Q: The target is a y4mF family transcriptional regulator from Eubacteriales: MLASVKNDKVKIGDNLRIVREEKSLTQEKLAEKMDVDRQTVYRMEKGNYSMETFLVATLVLKVNLQDLLPKRYVHIEAEKSESQVDNICNEIRQMPEQDQAFVVGAMQNAKEYLEFTKKQKH

The starting antibody Fv, numbered sequentially along each chain, is: VH: QVQLVQSGGEVKKPGASVKVSCKASGYTFTDHSISWVRQAPGQGLEWMGWINPEDGNTNYEQKFQGRVTMTTDTSTGTAYMELRSLTSDDTAVYYCARKISLKGLRSRRIDGEVWGQGTTVTVSS VL: DIQLTQSPDSLAVSLGERATINCKSSQSLLYENLGISMLAWYQQKPGQPPKLLIYWASNRASGVPDRFSGSGSGTDFTLTISSLQAEDVAVYYCQQHYGLGYTFGGGTKVDIK

Backbone model:
Amino acid sequence: MLASVKNDKVKIGDNLRIVREEKSLTQEKLAEKMDVDRQTVYRMEKGNYSMETFLVATLVLKVNLQDLLPKRYVHIEAEKSESQVDNICNEIRQMPEQDQAFVVGAMQNAKEYLEFTKKQKH
Amino acid sequence: QVQLVQSGGEVKKPGASVKVSCKASGYTFTDHSISWVRQAPGQGLEWMGWINPEDGNTNYEQKFQGRVTMTTDTSTGTAYMELRSLTSDDTAVYYCARKISLKGLRSRRIDGEVWGQGTTVTVSS
Amino acid sequence: DIQLTQSPDSLAVSLGERATINCKSSQSLLYENLGISMLAWYQQKPGQPPKLLIYWASNRASGVPDRFSGSGSGTDFTLTISSLQAEDVAVYYCQQHYGLGYTFGGGTKVDIK
Repeated sequence: MLASVKNDKVKIGDNLRIVREEKSLTQEKLAEKMDVDRQTVYRMEKGNYSMETFLVATLVLKVNLQDLLPKRYVHIEAEKSESQVDNICNEIRQMPEQDQAFVVGAMQNAKEYLEFTKKQKH
Repeated sequence: QVQLVQSGGEVKKPGASVKVSCKASGYTFTDHSISWVRQAPGQGLEWMGWINPEDGNTNYEQKFQGRVTMTTDTSTGTAYMELRSLTSDDTAVYYCARKISLKGLRSRRIDGEVWGQGTTVTVSS
Repeated sequence: DIQLTQSPDSLAVSLGERATINCKSSQSLLYENLGISMLAWYQQKPGQPPKLLIYWASNRASGVPDRFSGSGSGTDFTLTISSLQAEDVAVYYCQQHYGLGYTFGGGTKVDIK
């Protein structure tokens, strides 16, 4: 159990490195923002960090904790993030802009119709 | 909607400098870095560097180190790329591009990448 | 410096047939603990800026048709167009983004046979 958790810290370190690089930050710049030395950032990205260092990094990088953690630590309730509505929204976001506008317009028309039928029932 | 609109084409003599602008709109300018990429006629894509508008930090490709300066004006949402000591080898289309940003590392989602229309710089005597 | 070598330089494929483009990196682009390779594929049509097709070796960007797929890991990568369409005639580039610097491959021109 402890050995696998140490390996997870290494994975979290790699996730932190990816986030830092995607935000166009050198280790020196991140260290400056965290008010630590560059060696602290280097060790963190190798999986050697305190909870305090980790938390400061997440605040500075503005990254969600669950995005950094291996899947086995993330107990996502399937109902919300896996809903039909969420899936449809994600599909729409991946469409070309022209197609998004068409689909959103169709959804607005359907919503207006449903609101109309509610008023008629009463 | 995200847009990058670049300044118009320019004709320069060898030894001169050029400064290309890239006006960003439709997003929070400081949330994404701007990358500059050029393409000589009939040639491939060549990465020049990027700038992080949040802190002004830059990373230049070694070939351009010492000749290029990338800056931003956060009040107008505009990125600039200045290339000095021009030669005919610098004749190219210069693109700015909004660097992709992670929306969800686990879900492997990104904010879409957006490119400017390109700016043609011609260096001739 | 990470170098990317694309092959072939050009490719002619019949409509509806499969096109395969290779990209080889001089260094591993793999974050081993995550299984993520930092390689992207771009499409560029004449007179247009490049368009992102694939990121992290195998993830299709928004709006990219299912016929485009990326595979490979570490140093060897492949872009596959499963059924070539007329609108797929373009130059294709791989690009590494391992660390803070970027490199493009030399490009592969895809035409209809």

A: All structures and effects here come from computation, not experiment.

Q: What's the predicted effect of light G99→H on binding?

A: Negative, strongly. This CDR-L3 glycine hydrogen-bonds through its backbone to target E21, and with histidine no reliable pose emerges. There may be no room for a bulky side chain. The starting design remains the template.

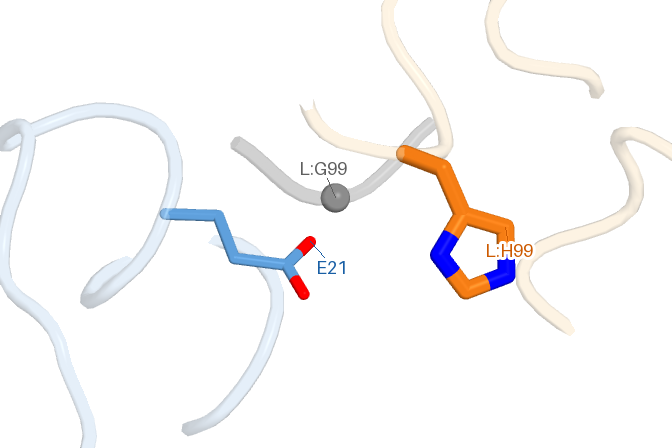
Light G99→H is overlaid on the template's pose beside target E21, with the old side chain gray, the new orange and the target blue. Only one of the repeated predictions is pictured each time, with dashes for its possible hydrogen bonds; a bond that most other predictions lack is treated as absent in the text.

Q: If heavy S107→T goes in, is the complex more or less stable?

A: About equally stable, as modelled. Neither residue keeps a lasting target contact from this CDR-H3 position, so the template is unchanged.

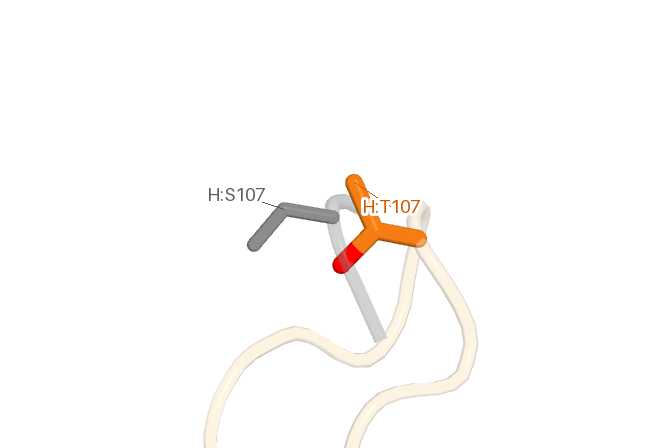
Heavy S107→T has no target residue near enough to draw.

Q: Might the light L100→T candidate be expected to bind more poorly?

A: Yes, poorer binding is expected. The CDR-L3 leucine rests against target E21, S24, L25 and T26, while the threonine candidate cannot be placed reliably. A shorter, more polar side chain probably covers that patch less well. Leucine stays.

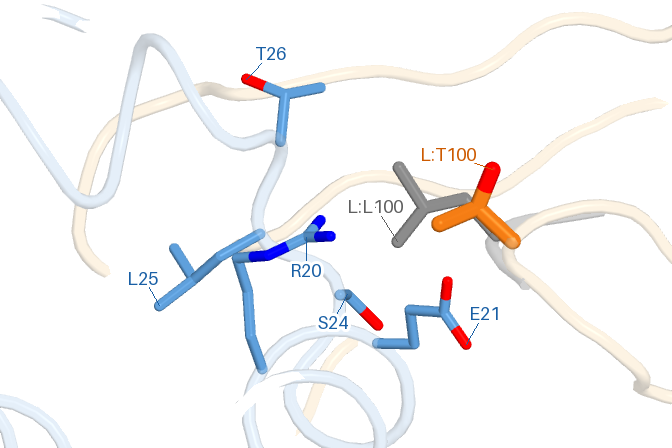
Light L100→T is shown with target R20, E21, S24, L25 and T26.

Q: In which direction does heavy W50→R push binding?

A: Upward, by prediction. Tryptophan in CDR-H2 only leans on target S24, whereas arginine also hydrogen-bonds to it. The pose shifts: heavy D55 gains a salt bridge with target K33, and heavy N57 reaches target L25 and the S24 backbone. Heavy N52 and K99 lose contacts with target S24, and light L34 with target D14. This becomes the template.

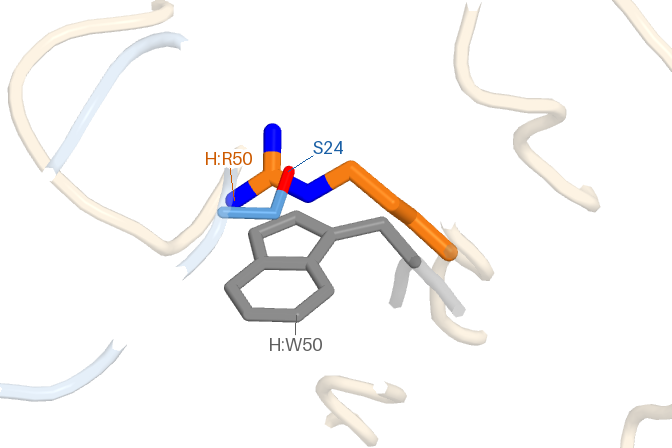
Heavy W50→R is shown with target S24.

Q: Does heavy N57→S make the association less stable?

A: No, computed stability is about the same. Serine gives up the hydrogen bond to target S24's backbone and the contact with L25, but meets target K29, which may compensate. The template keeps asparagine.

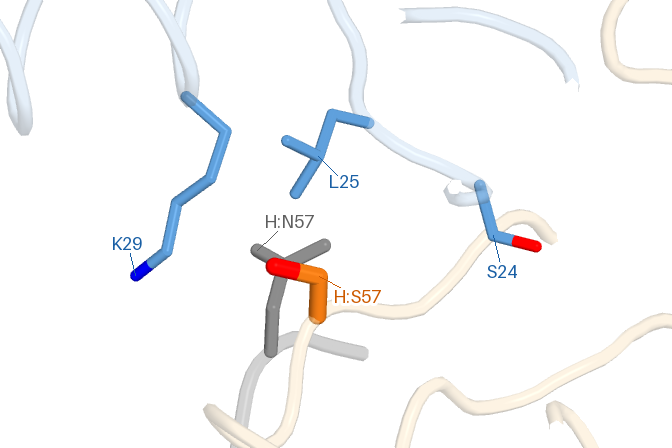
Heavy N57→S appears with target S24, L25 and K29.

Q: What's the effect of heavy D55→Q, N59→H and R98→T together?

A: Strongly negative in the prediction, with no dependable pose. In the template, heavy D55 pairs with target K33, heavy N59 grazes target S24 and T26, and heavy R98 has no regular target contact. Losing the salt bridge may matter, but no change can be blamed individually. None is kept.

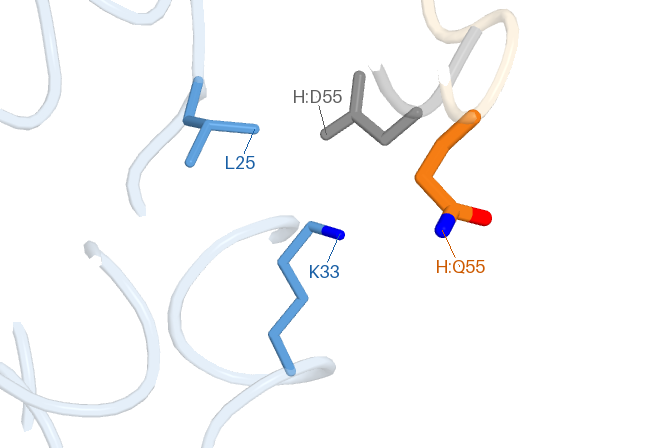
Heavy D55→Q is overlaid on the template's pose beside target L25 and K33.

Q: With heavy D55→F, is the complex more or less stable?

A: More stable, as modelled. The salt bridge to target K33 goes, but phenylalanine lies against target K23, L25 and K33. Leucine and the lysines' hydrocarbon stems plausibly suit an aromatic ring. Heavy R50 and N57 gain hydrogen bonds to the backbones of target E21 and K23 respectively, and heavy E54 gains a salt bridge with target K23. This is the new template.

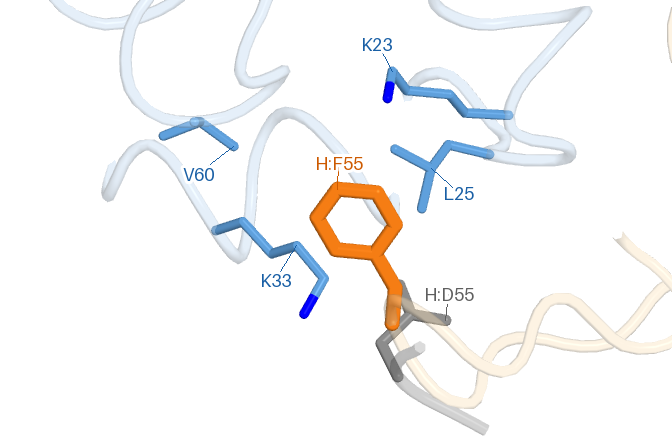
Heavy D55→F appears with target K23, L25, K33 and V60.

Q: Might a candidate with heavy R50→T, heavy R106→I and light N33→Y bind more poorly?

A: Yes, poorer binding is expected. All three positions lose hydrogen bonds: heavy 50 to target E21 and S24, heavy 106 to target Q66, D67 and L69, and light 33 to target K11 and N15. Isoleucine and tyrosine still press against the target, apparently without making up the combined loss. The template stands.

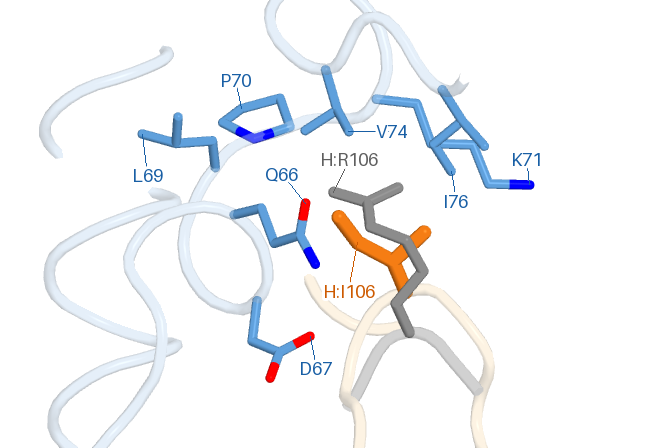
Heavy R106→I is shown with target residues including Q66, D67, L69, K71 and V74.

Q: Which way do heavy N52→L, light N33→R and light G99→Y push binding?

A: Far downward, by prediction. Heavy N52 and light N33 hydrogen-bond to the target in the template, and light G99 again becomes bulky. Without a trustworthy pose the cause stays open, and all three are dropped.

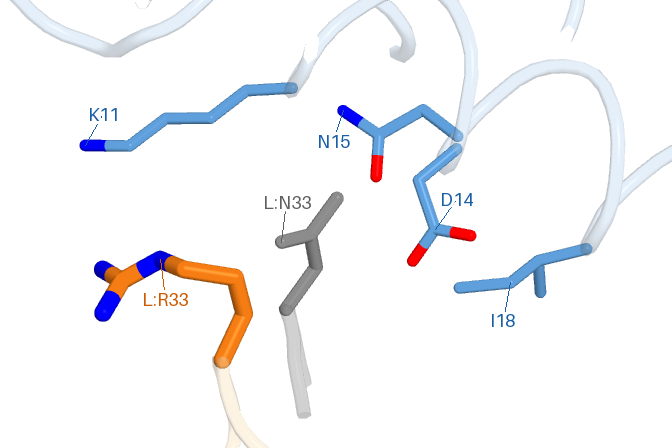
Light N33→R is overlaid on the template's pose beside target K11, D14, N15 and I18.

Q: Does light N33→H alone make the association less stable?

A: Yes, it is predicted to be less stable. This CDR-L1 asparagine hydrogen-bonds to target N15 and the K11 backbone. Histidine sits against target K11 and D14 with neither bond, which likely explains the decline. Asparagine stays.

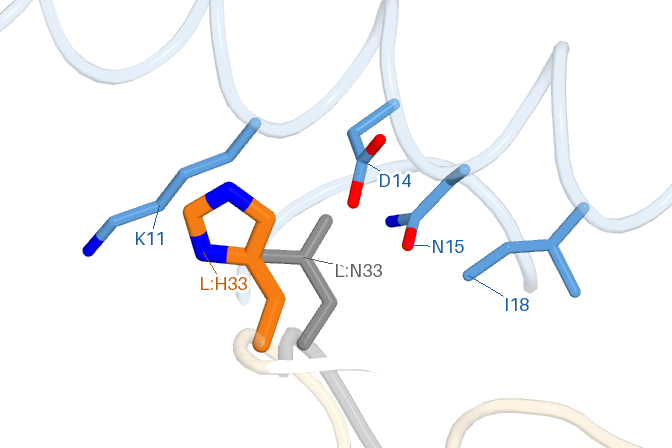
Light N33→H appears with target K11, D14, N15 and I18.

Q: What's the predicted effect of heavy N52→A?

A: Neutral. Alanine loses the hydrogen bond to target K23's backbone, and heavy F55, N57 and N59 each lose a contact, while heavy N57 picks up target K29. The contacts don't explain why this costs so little. The template is unchanged.

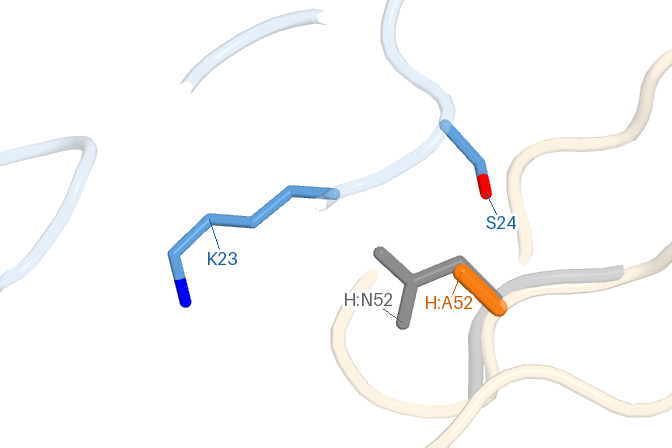
Heavy N52→A is shown with target K23 and S24, the template overlaid on the new pose.

Q: If light N33→Q goes in, is the complex more or less stable?

A: Less stable, as computed. Glutamine keeps the bond to target K11's backbone but misses target N15, suggesting that the amide's reach matters. Heavy R50 also loses its bond to target E21. The change is dropped.

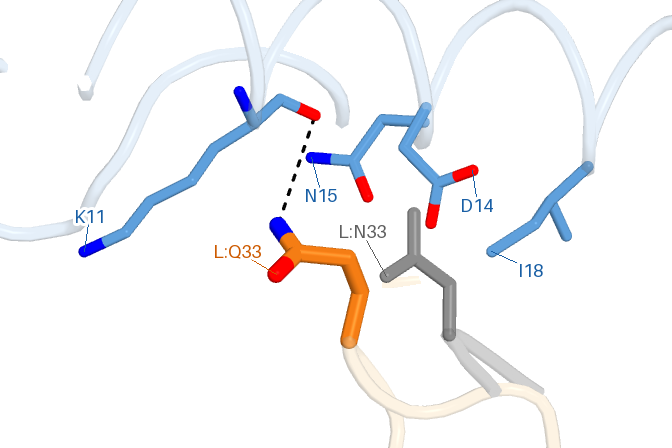
Light N33→Q appears with target K11, D14, N15 and I18.

Q: Might light N33→E be expected to bind more poorly?

A: Yes, much poorer binding is expected. Both hydrogen bonds vanish, and the carboxylate sits near target D14, probably repelling it. Other contacts rearrange too, bringing heavy R109 close to the similarly charged target R93. The template stands.

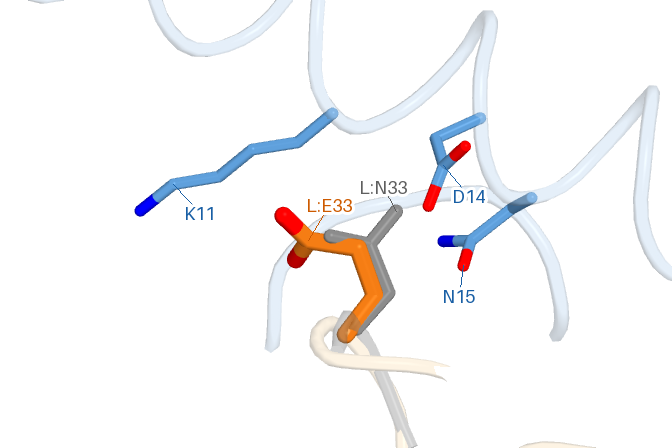
Light N33→E is shown with target K11, D14 and N15, the template overlaid on the new pose.

Q: In which direction do heavy N52→L, light Y31→M and light G99→M push binding?

A: Steeply downward in the prediction, with no credible pose. Light Y31 lies on target R17 and I18 and hydrogen-bonds to E21, a bond methionine cannot donate. The other changes might contribute just as much, and none is kept.

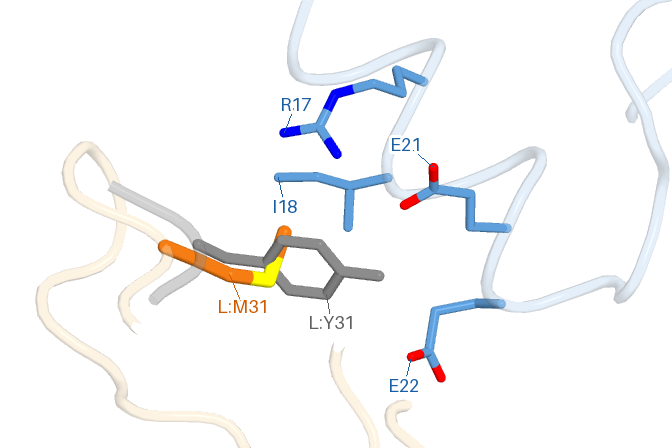
Light Y31→M is overlaid on the template's pose beside target R17, I18, E21 and E22.

Q: Does light Y98→N make the association less stable?

A: Yes, far less stable, as modelled. The CDR-L3 tyrosine hydrogen-bonds to target R17, while asparagine, presumably too short, makes no lasting contact. Heavy N59 also loses its bond to target S24's backbone. Tyrosine stays.

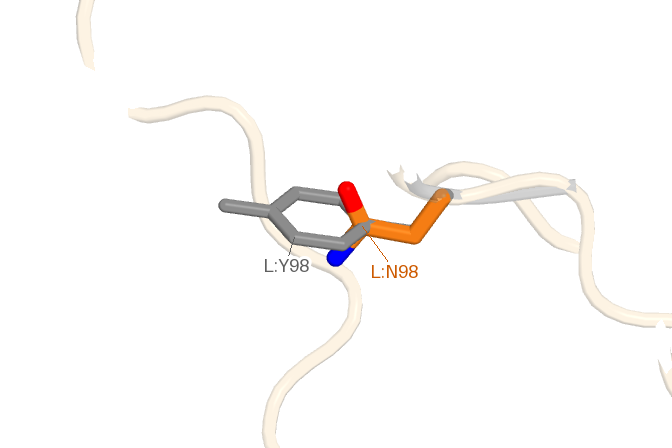
Light Y98→N is shown with the template overlaid on the new pose and no target residue near enough to draw.

Q: What's the effect of heavy S33→T, heavy R109→D and light G101→T together?

A: Positive, by prediction, and all three enter the template. Heavy T33 brushes target E22 as well as the S24 that serine grazes. The other two positions have no consistent target contact before or after, so the contacts don't explain the gain.

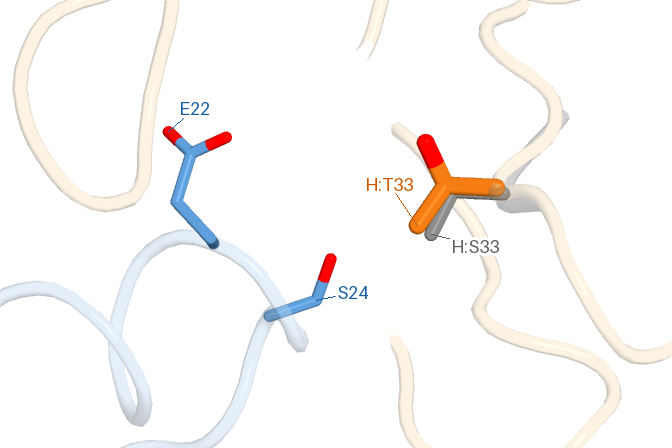
Heavy S33→T is shown with target E22 and S24, the previous template overlaid on the new pose.

Q: Which design comes out best overall?

A: The one carrying heavy S33→T, W50→R, D55→F and R109→D with light G101→T, which is predicted to bind far better than the start: VH: QVQLVQSGGEVKKPGASVKVSCKASGYTFTDHTISWVRQAPGQGLEWMGRINPEFGNTNYEQKFQGRVTMTTDTSTGTAYMELRSLTSDDTAVYYCARKISLKGLRSRDIDGEVWGQGTTVTVSS VL: DIQLTQSPDSLAVSLGERATINCKSSQSLLYENLGISMLAWYQQKPGQPPKLLIYWASNRASGVPDRFSGSGSGTDFTLTISSLQAEDVAVYYCQQHYGLTYTFGGGTKVDIK

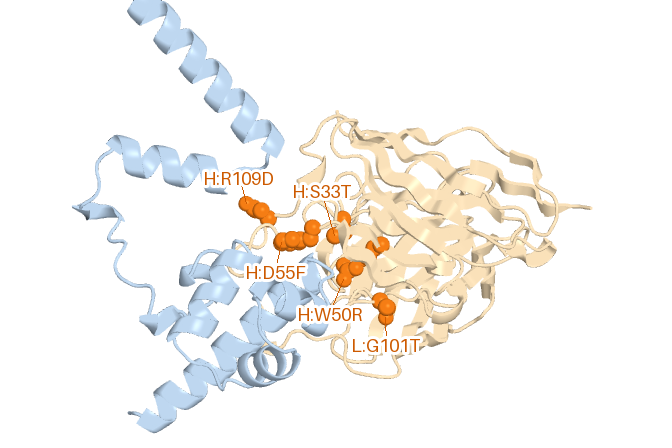
The whole complex shows the target pale blue, the binder pale orange and the changed side chains as orange spheres.

Q: What does this target want from a binder?

A: The predictions favor hydrogen-bond donors facing target E21 to S24, especially arginine at heavy 50, supported by heavy N52, N57 and N59, although 52 tolerates alanine and 57 serine. Nearby, they favor phenylalanine at heavy 55 against target K23, L25 and K33, while acidic heavy E54 pairs with target K23 and K62. In CDR-H3, heavy L102 and L105 supply nonpolar contact, and heavy R106 bonds to the backbone of target Q66 and L69.

On the light chain, they favor asparagine at 33 for target K11 and N15, tyrosine at 98 for target R17, and leucine at 100 over target E21, S24 and T26, with light Y31 bonding to target E21. They argue against bulk at light 99, shorter polar side chains at light 98 or 100, and larger ones at light 33, above all an acid beside target D14.